Designing a nanobody against methylated-DNA--[protein]-cysteine S-methyltransferase

The target is methylated-DNA--[protein]-cysteine S-methyltransferase from Acidimicrobiaceae bacterium.

Target sequence: MLSRKVVEMAAVSEKISVDLASFQSPFGKVLYAYSKVGLSALGFGEEFEELSIPSRFEPSGKVTISEPIDTALTEYFDGSPNSLDRVDLDLAESGFYSKCRVELRRIPFGRTVTYGGLAALAGNPRAYRAAASACSSNPVPLFIPCHRVISSDGSMGGYAFGTALKASLLAFEAKSSGN

Starting nanobody, numbered sequentially and not by an antibody scheme: QVQLQESGGGLVQAGGSLRLSCAASGGIISEASMAWFRQAPGKAREFAAGILGIDGSTDYEDSVKGRFTISRDNAKNTMYLQMNSLKPEDTAVYYCAAGFFKLRKALPNERFYVYWGKGTQVTVSS

The predicted pose of the binder on its target:
């Protein structure tokens, strides 16, 4: 019979292993982490220490490109509208945030919705503050395109990597889609 | 937010010079990548000259290289285009643009620019 301490240590050490990689985008370096299931975290930054990795994951120590993710990012920054949609994601999912992120992923390249519009699409049109929180807590920007959600007055709202980057992504998408 | 205002356009004889200015407000251009694009009558808008925000490196369209010089004055939050040895084919509306991209090879591509001026007319007569 295993001791309580051995069982507790095994339970604490059961995190999902993720490999790390980077991608050079026109707007700066992209850092990402992925599991065997899919993309787990993504951010703009210079060093892997800047990447916010959800606590259920543990870096493996390997830095290696995911061919599906790298290809999707290459195509996205070449202006291809659907490249990111096919990449599998490894997200902890429940509740209203999961509904928001499903609807976020359906917002077309080059298009925007409001926070209230997102809340309505996710099934609760009055929950615009919760929709905004789903955006701000998004672990995989770009692939869940929270940059496509703006305030009802047309202003940017917030973005984890700054509103200048958000505006740049939106302008890039609009121009690439012929707008 | 950044707003861009061009000035310095006008009528000039072939072989002459003009200096265009692009004054920025609502932001500091020392961190932005900036460029001049131009649109001749009946033609698509094309890249003329650009300056990358992170290192100040420059790029020029081949037909203006050696004649045009892009620069900026961070104290005045203003970008300039010095245009020398002007030719009738340089006649166009000149637009300044700003974006927050970090790759030099993105400079010629309009889709990376967020803010645009309204343009200033340059007319070069023979």
């Amino acid at each position: 019979m295993l001791s309580r301490k051995v069982v507790e240590m095994a339970a604490v050490s059961e995190k999902i292993s993720v490999d790390l990689a980077s991608f050079q985008s026109p707007f700066g370096k992209v850092l990402y982490a992925y599991s065997k299931v899919g993309l787990s975290a993504l951010g703009f930054g210079e060093e892997f220490e800047e990447l916010s990795i959800p606590s259920r994951f543990e870096p493996s120590g390997k830095v290696t490109i995911s061919e599906p993710i790298d290809t999707a990012l290459t195509e996205y920054f070449d202006g291809s509208p659907n490249s990111l949609d096919r990449v599998d994601l490894d997200l902890a999912e429940s509740g209203f945030y999961s509904k928001c992120r499903v609807e976020l992923r359906r917002i077309p390249f080059g298009r925007t919705v409001t926070y209230g519009g997102l809340a309505a699409l996710a099934g609760n049109p009055r929950a615009y503050r919760a929709a905004a929180s789903a955006c701000s807590s998004n672990p995989v920007p770009l692939f869940i395109p929270c940059h496509r959600v703006i305030s009802s007055d047309g202003s940017m709202g917030g973005y984890a990597f700054g509103t200048a980057l958000k505006a740049s992504l939106l302008a890039f998408e609009a121009k690439s889609s012929g707008n | 937010q950044v707003q861009l205002q061009e000035s310095g356009g006008g009528l000039v004889q072939a072989g002459g010079s003009l200096r265009l200015s692009c004054a920025a407000s609502g932001g500091i251009i020392s961190e932005a990548s900036m460029a001049w694009f131009r649109q001749a009558p009946g033609k698509a808008r094309e890249f003329a000259a650009g300056i990358l925000g992170i290192d100040g490196s420059t790029d020029y369209e081949d037909s203006v290289k050696g004649r045009f010089t892009i620069s900026r004055d961070n104290a005045k939050n203003t970008m300039y285009l010095q245009m020398n040895s002007l030719k009738p084919e340089d006649t166009a509306v000149y637009y300044c643009a700003a974006g927050f991209f970090k790759l030099r090879k993105a400079l010629p591509n309009e889709r990376f620019y967020v803010y645009w001026g309204k343009g200033t007319q340059v007319t070069v007569s023979s």

All structures and effects described here come from computation, not from experiment.

What does V114A, in the binder's CDR3 loop, do to the starting design?

Prediction: The design ranks higher. Like valine, alanine rests against Ala167 and Ser168 on a target helix, but new contacts appear elsewhere. The backbone of binder Phe100 hydrogen-bonds to target Ser168, binder Glu110 forms a salt bridge with target Lys175, and the backbones of binder Arg111 and target Phe172 share a hydrogen bond. The smaller side chain may let the loop settle closer to the helix. This design becomes the parent sequence, on which mutations are made and against which they are judged.

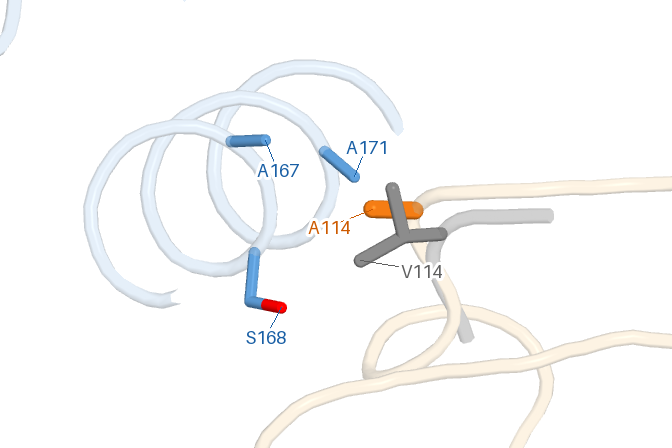
V114A, with the old side chain in gray, the new one in orange, and target Ala167, Ser168 and Ala171 in blue. Each close-up shows one of several predicted models, with close polar atoms joined by dashes; the discussion ignores those that don't recur across predictions.

How does the design respond to R111Y, which trades a charged CDR3 side chain for an aromatic one?

Prediction: Predicted affinity is far lower. Binder Arg111 lies against target Phe172 and Lys175 and hydrogen-bonds to the backbones of Asp78 and Phe172. With tyrosine, the binder cannot be placed reliably on the target. A rigid ring probably cannot reproduce the way arginine lies along the helix while reaching target Asp78.

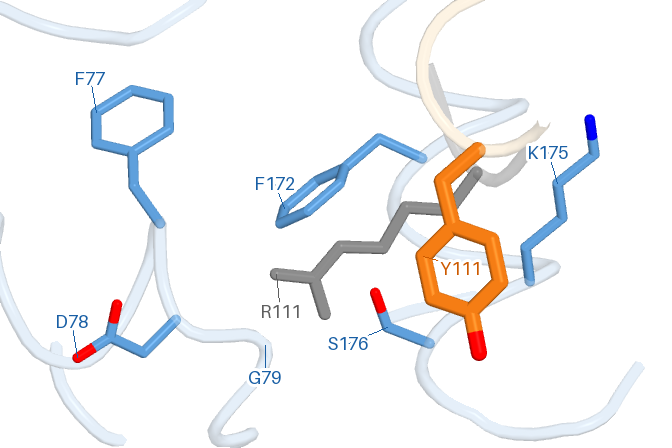
R111Y beside target Asp78, Phe172, Lys175 and Ser176.

What follows from F100H, an exchange of one ring for another in CDR3?

Prediction: The predicted effect is strongly negative. In the parent sequence, Phe100 touches target Ala164 and bonds through its backbone to target Ser168, whereas the histidine design yields no trustworthy complex. A smaller, more polar ring may be a poor cover for the alanine's methyl group.

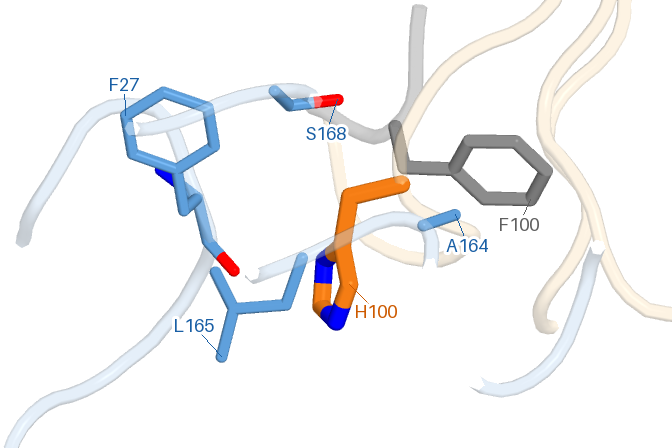
F100H with target Phe27, Ala164, Leu165 and Ser168.

What about the same exchange farther along CDR3, F112H?

Prediction: It ranks far lower. Binder Phe112 sits against Pro26 and Phe27 of a target loop and Phe172 of the target helix, joining the two through a nonpolar cluster. Histidine leaves the binding mode uncertain, plausibly because its smaller, polar ring fills that cluster poorly.

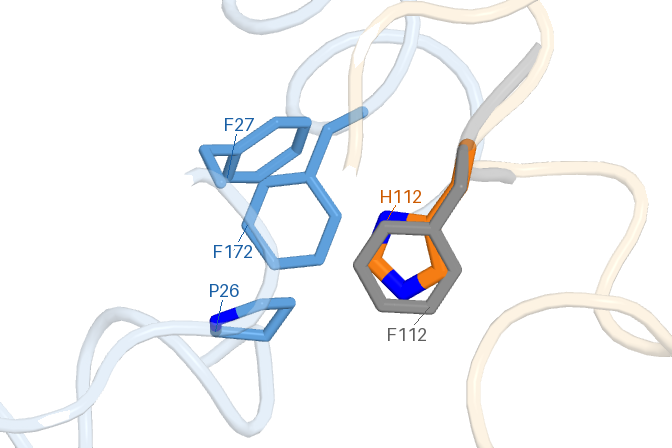
F112H, overlaid on the parent's pose, with target Pro26, Phe27 and Phe172.

How does K102Y, which puts an aromatic ring in place of a CDR3 lysine, fare?

Prediction: This design has much lower predicted affinity. Binder Lys102 leans on target Phe27, and its backbone hydrogen-bonds to that of target Pro26. Tyrosine might seem a natural partner for a phenylalanine, but no dependable arrangement emerges. The site may need a slender, flexible chain.

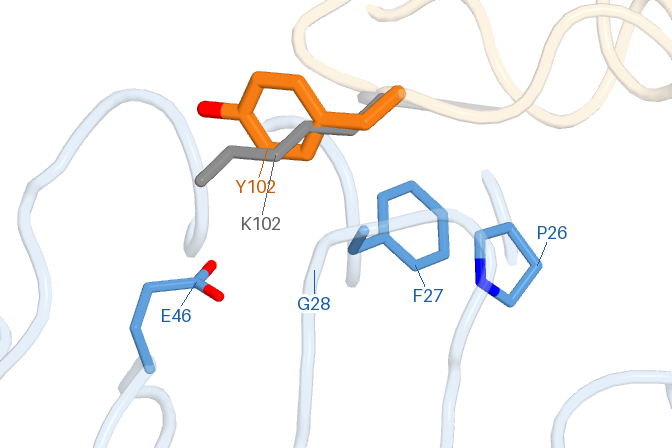
K102Y near target Pro26, Phe27, Gly28 and Glu46.

What happens when F100I replaces the ring with a branched, nonpolar side chain?

Prediction: The design ranks lower. Binder Ile100 keeps the contact with target Ala164 and the backbone bond to target Ser168, and it also reaches target Leu165. The contacts alone do not explain the decline, though a flat, nonpolar ring may fit this surface better.

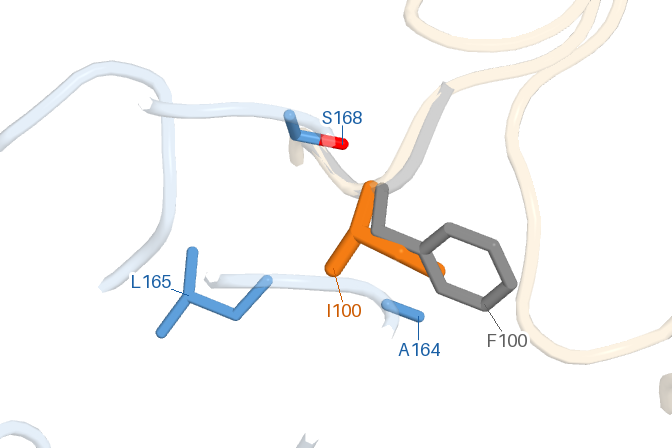
F100I with target Ala164, Leu165 and Ser168.

What is the effect of F112L, which keeps this position nonpolar but removes its ring?

Prediction: Predicted affinity is far lower. Where phenylalanine nestles among target Pro26, Phe27 and Phe172, leucine gives no well-defined complex. Taken with the histidine result, this suggests that the site needs a side chain that is large, aromatic and nonpolar all at once.

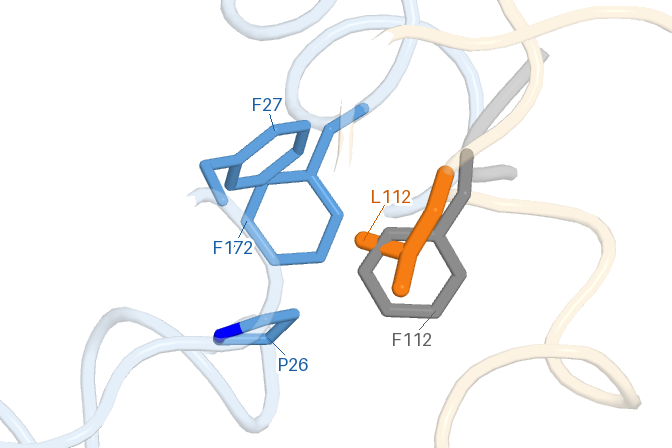
F112L among target Pro26, Phe27 and Phe172.

Where does K102R, which preserves the positive charge, rank?

Prediction: It ranks lower than the parent sequence. The backbone bond to target Pro26 survives, but arginine rests on target Gly28 instead of Phe27. Charge alone seems not to be enough, and lysine's narrow chain may suit the target ring better than either arginine or tyrosine does.

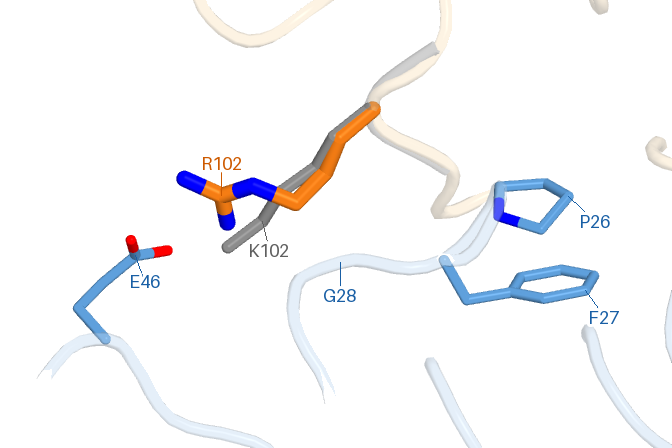
K102R near target Pro26, Phe27, Gly28 and Glu46.

What does F100T, introducing a small side chain with a hydroxyl group, do?

Prediction: The mutation has a large negative predicted effect. The parent's contacts with target Ala164 and Ser168 give way to a complex too uncertain to interpret. Threonine, like histidine, probably offers too little nonpolar surface here.

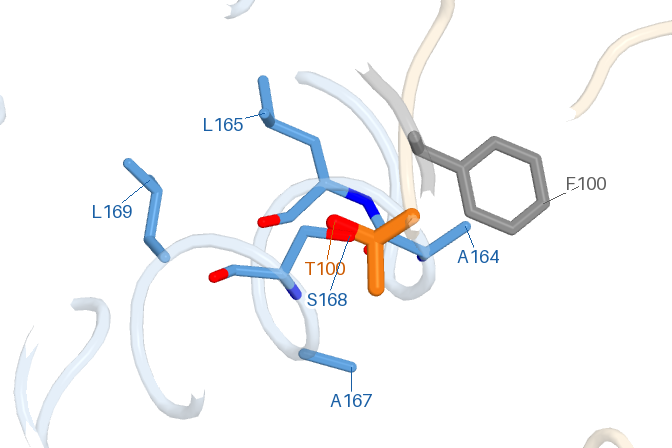
F100T, overlaid on the parent's pose, with target Ala164, Leu165 and Ser168.

What if G99K gives a CDR3 glycine position a long, charged side chain?

Prediction: The design ranks much lower. Binder Gly99 only grazes target Ser168, yet with lysine there the nanobody finds no convincing placement. There may be no room for a side chain, or the loop may depend on backbone angles that glycine adopts most easily.

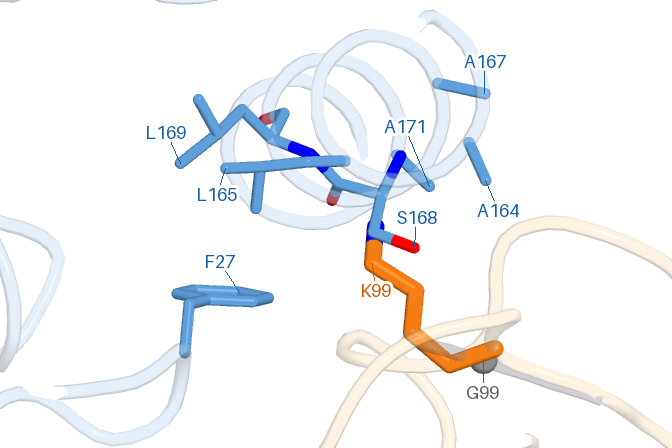
G99K, overlaid on the parent's pose, with target Phe27, Ala164, Ser168 and Ala171.

What comes of R111K, a swap between two long, positively charged side chains?

Prediction: The predicted effect is negative. Binder Lys111 still lies against target Phe172 and Lys175 and keeps the backbone bond to Phe172, but the hydrogen bond to the backbone of target Asp78 is gone. Lysine seems to imitate arginine's flexible stem, as tyrosine cannot, while lacking the reach of its guanidinium tip.

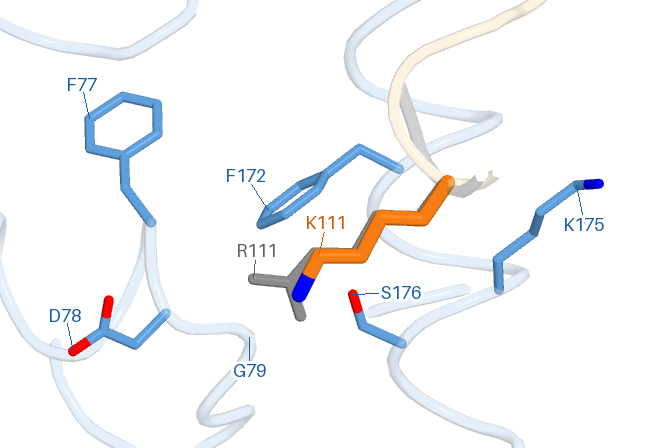
R111K beside target Asp78, Phe172, Lys175 and Ser176.

How does A114N, which places a polar amide at the previously mutated position, compare?

Prediction: Its predicted affinity is far lower. Binder Ala114 fits against target Ala167 and Ser168, while the asparagine design cannot be positioned with confidence. Since alanine also outranks valine, the likely explanation is that space beside the helix is tight.

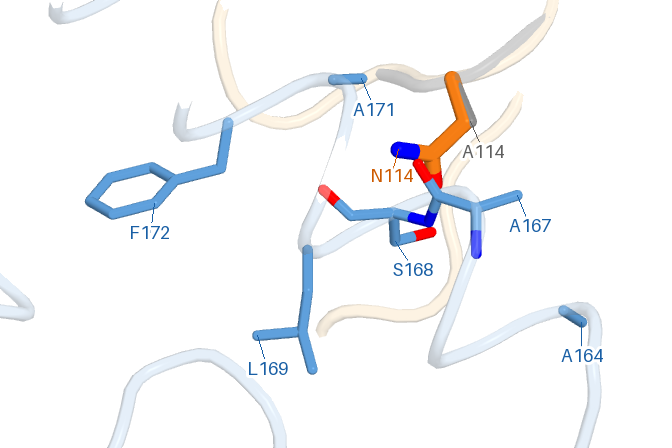
A114N, overlaid on the parent's pose, with target Ala167, Ser168 and Ala171.

Where does the design stand with F100L, a nonpolar side chain that branches farther out than isoleucine?

Prediction: It ranks far lower than the parent sequence. Leucine retains both the contact with target Ala164 and the backbone bond to target Ser168, so the contacts do not account for the loss. Because its isomer isoleucine costs less, shape probably matters here as well as nonpolar character.

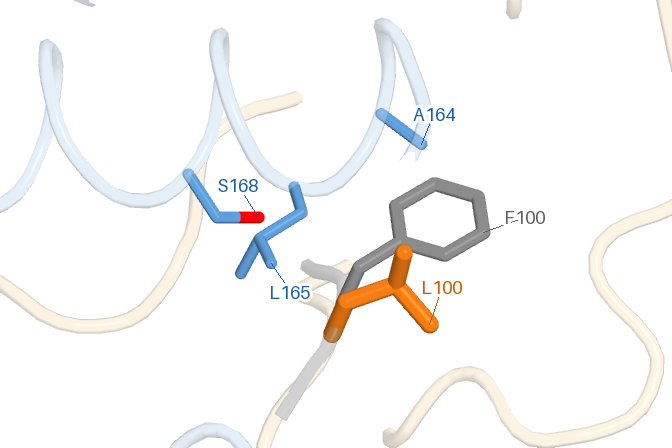
F100L with target Ala164, Leu165 and Ser168.

What does L103D do by exchanging a nonpolar CDR3 side chain for an acidic one?

Prediction: Predicted affinity is higher. Leucine and aspartate both touch target Pro26 and form a backbone-to-backbone hydrogen bond with it, so no new contact explains the gain. The side chain may be partly exposed to water, where a carboxylate is more at home than leucine. L103D joins V114A in the parent sequence.

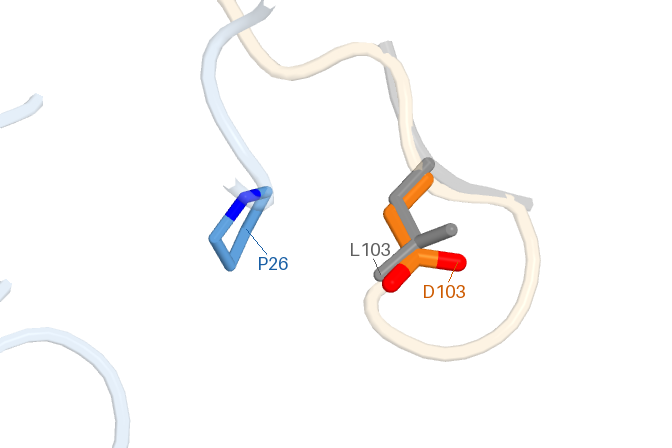
L103D next to target Pro26.

What happens in CDR1 when A32Y replaces a methyl group with an aromatic side chain?

Prediction: The predicted effect is positive. Binder Ala32 makes no lasting contact with the target, whereas Tyr32 reaches target Ala164, and binder Phe100 now also touches target Leu165. The two rings probably cover this part of the helix more fully than one does alone. The parent sequence takes on A32Y as well.

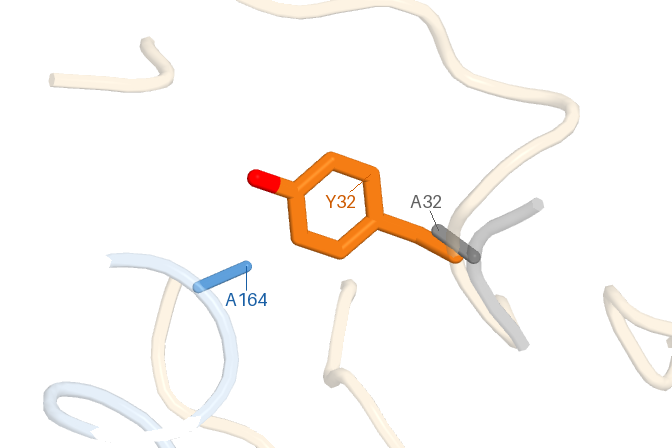
A32Y next to target Ala164.

How does A106V, which adds two methyl groups within CDR3, affect the design?

Prediction: The design ranks far lower. Neither alanine nor valine is in regular contact with the target, but binder Asp103 no longer rests against target Pro26, and binder Arg111 loses its backbone bond to target Phe172. The branched side chain may distort the loop, displacing residues on both sides of it.

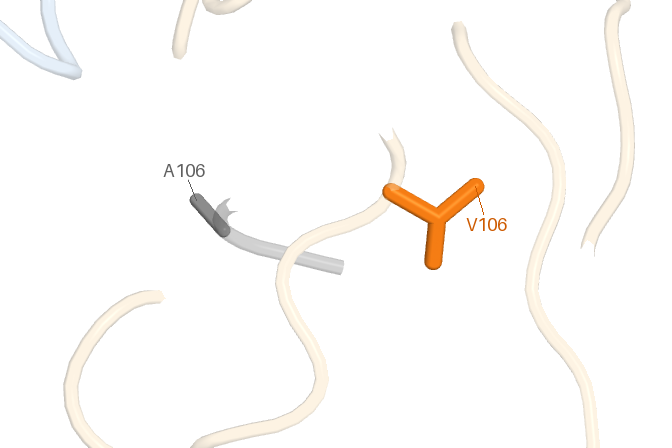
A106V, with the parent binder overlaid on the new pose and no target residue near enough to show.

What is the result of N109D, which turns a CDR3 amide into an acid of similar size?

Prediction: This design ranks higher. Position 109 makes no consistent contact with the target before or after, but binder Arg111 now touches target Ser176 and hydrogen-bonds to it. The benefit appears indirect, with the negative charge perhaps favoring a loop shape that positions the arginine well. N109D is kept.

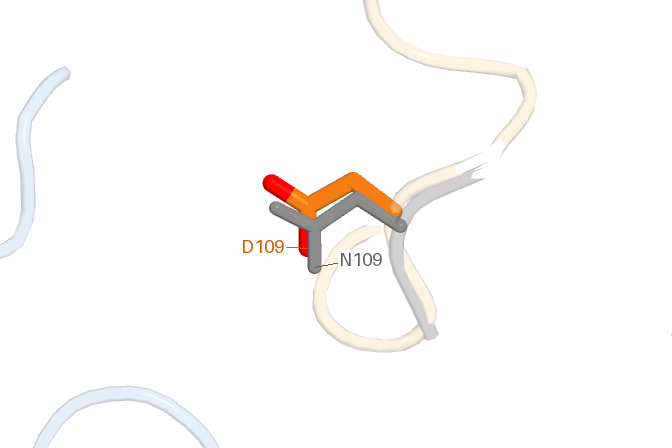
N109D, with no target residue near enough to show.

The best design overall carries A32Y, L103D, N109D and V114A. It ranks far higher than the starting nanobody, and its interface is predicted with confidence.

Final sequence: QVQLQESGGGLVQAGGSLRLSCAASGGIISEYSMAWFRQAPGKAREFAAGILGIDGSTDYEDSVKGRFTISRDNAKNTMYLQMNSLKPEDTAVYYCAAGFFKDRKALPDERFYAYWGKGTQVTVSS

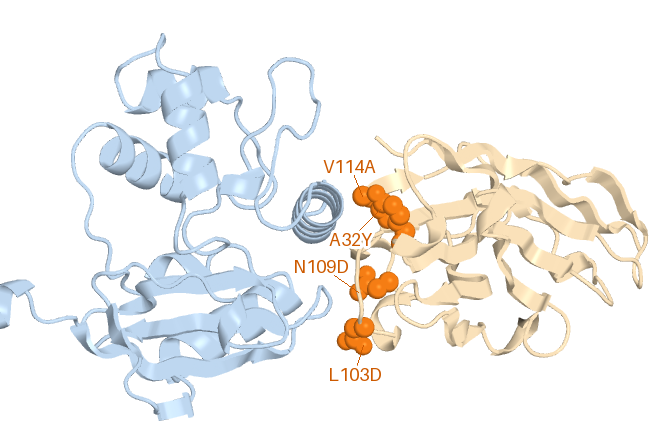
The final complex, with the target in pale blue, the binder in pale orange, and the side chains from A32Y, L103D, N109D and V114A as orange spheres.

The predictions favor a binder whose CDR3 spans the target loop at Pro26 to Gly28 and the helical surface from Ala164 to Ser176. Binder Phe112 links the two, and Phe100 covers target Ala164 and Leu165, helped at Ala164 by Tyr32 from CDR1. Phenylalanine outranks every replacement tried at both 100 and 112. Along the target loop, the favored design has Phe101 and the slender Lys102 against target Phe27, with backbone bonds from binder Lys102 and Asp103 to target Pro26. Position 111 does best with arginine, which lies along the helix and reaches the backbone of target Asp78, while binder Glu110 pairs with target Lys175.

The predictions also favor small residues at binder positions 99, 106 and 114, and aspartate at 103 and 109. They argue against adding bulk at the small positions, replacing the rings at 100 and 112 with polar or aliphatic side chains, putting tyrosine at 102 or 111, and treating lysine and arginine as interchangeable.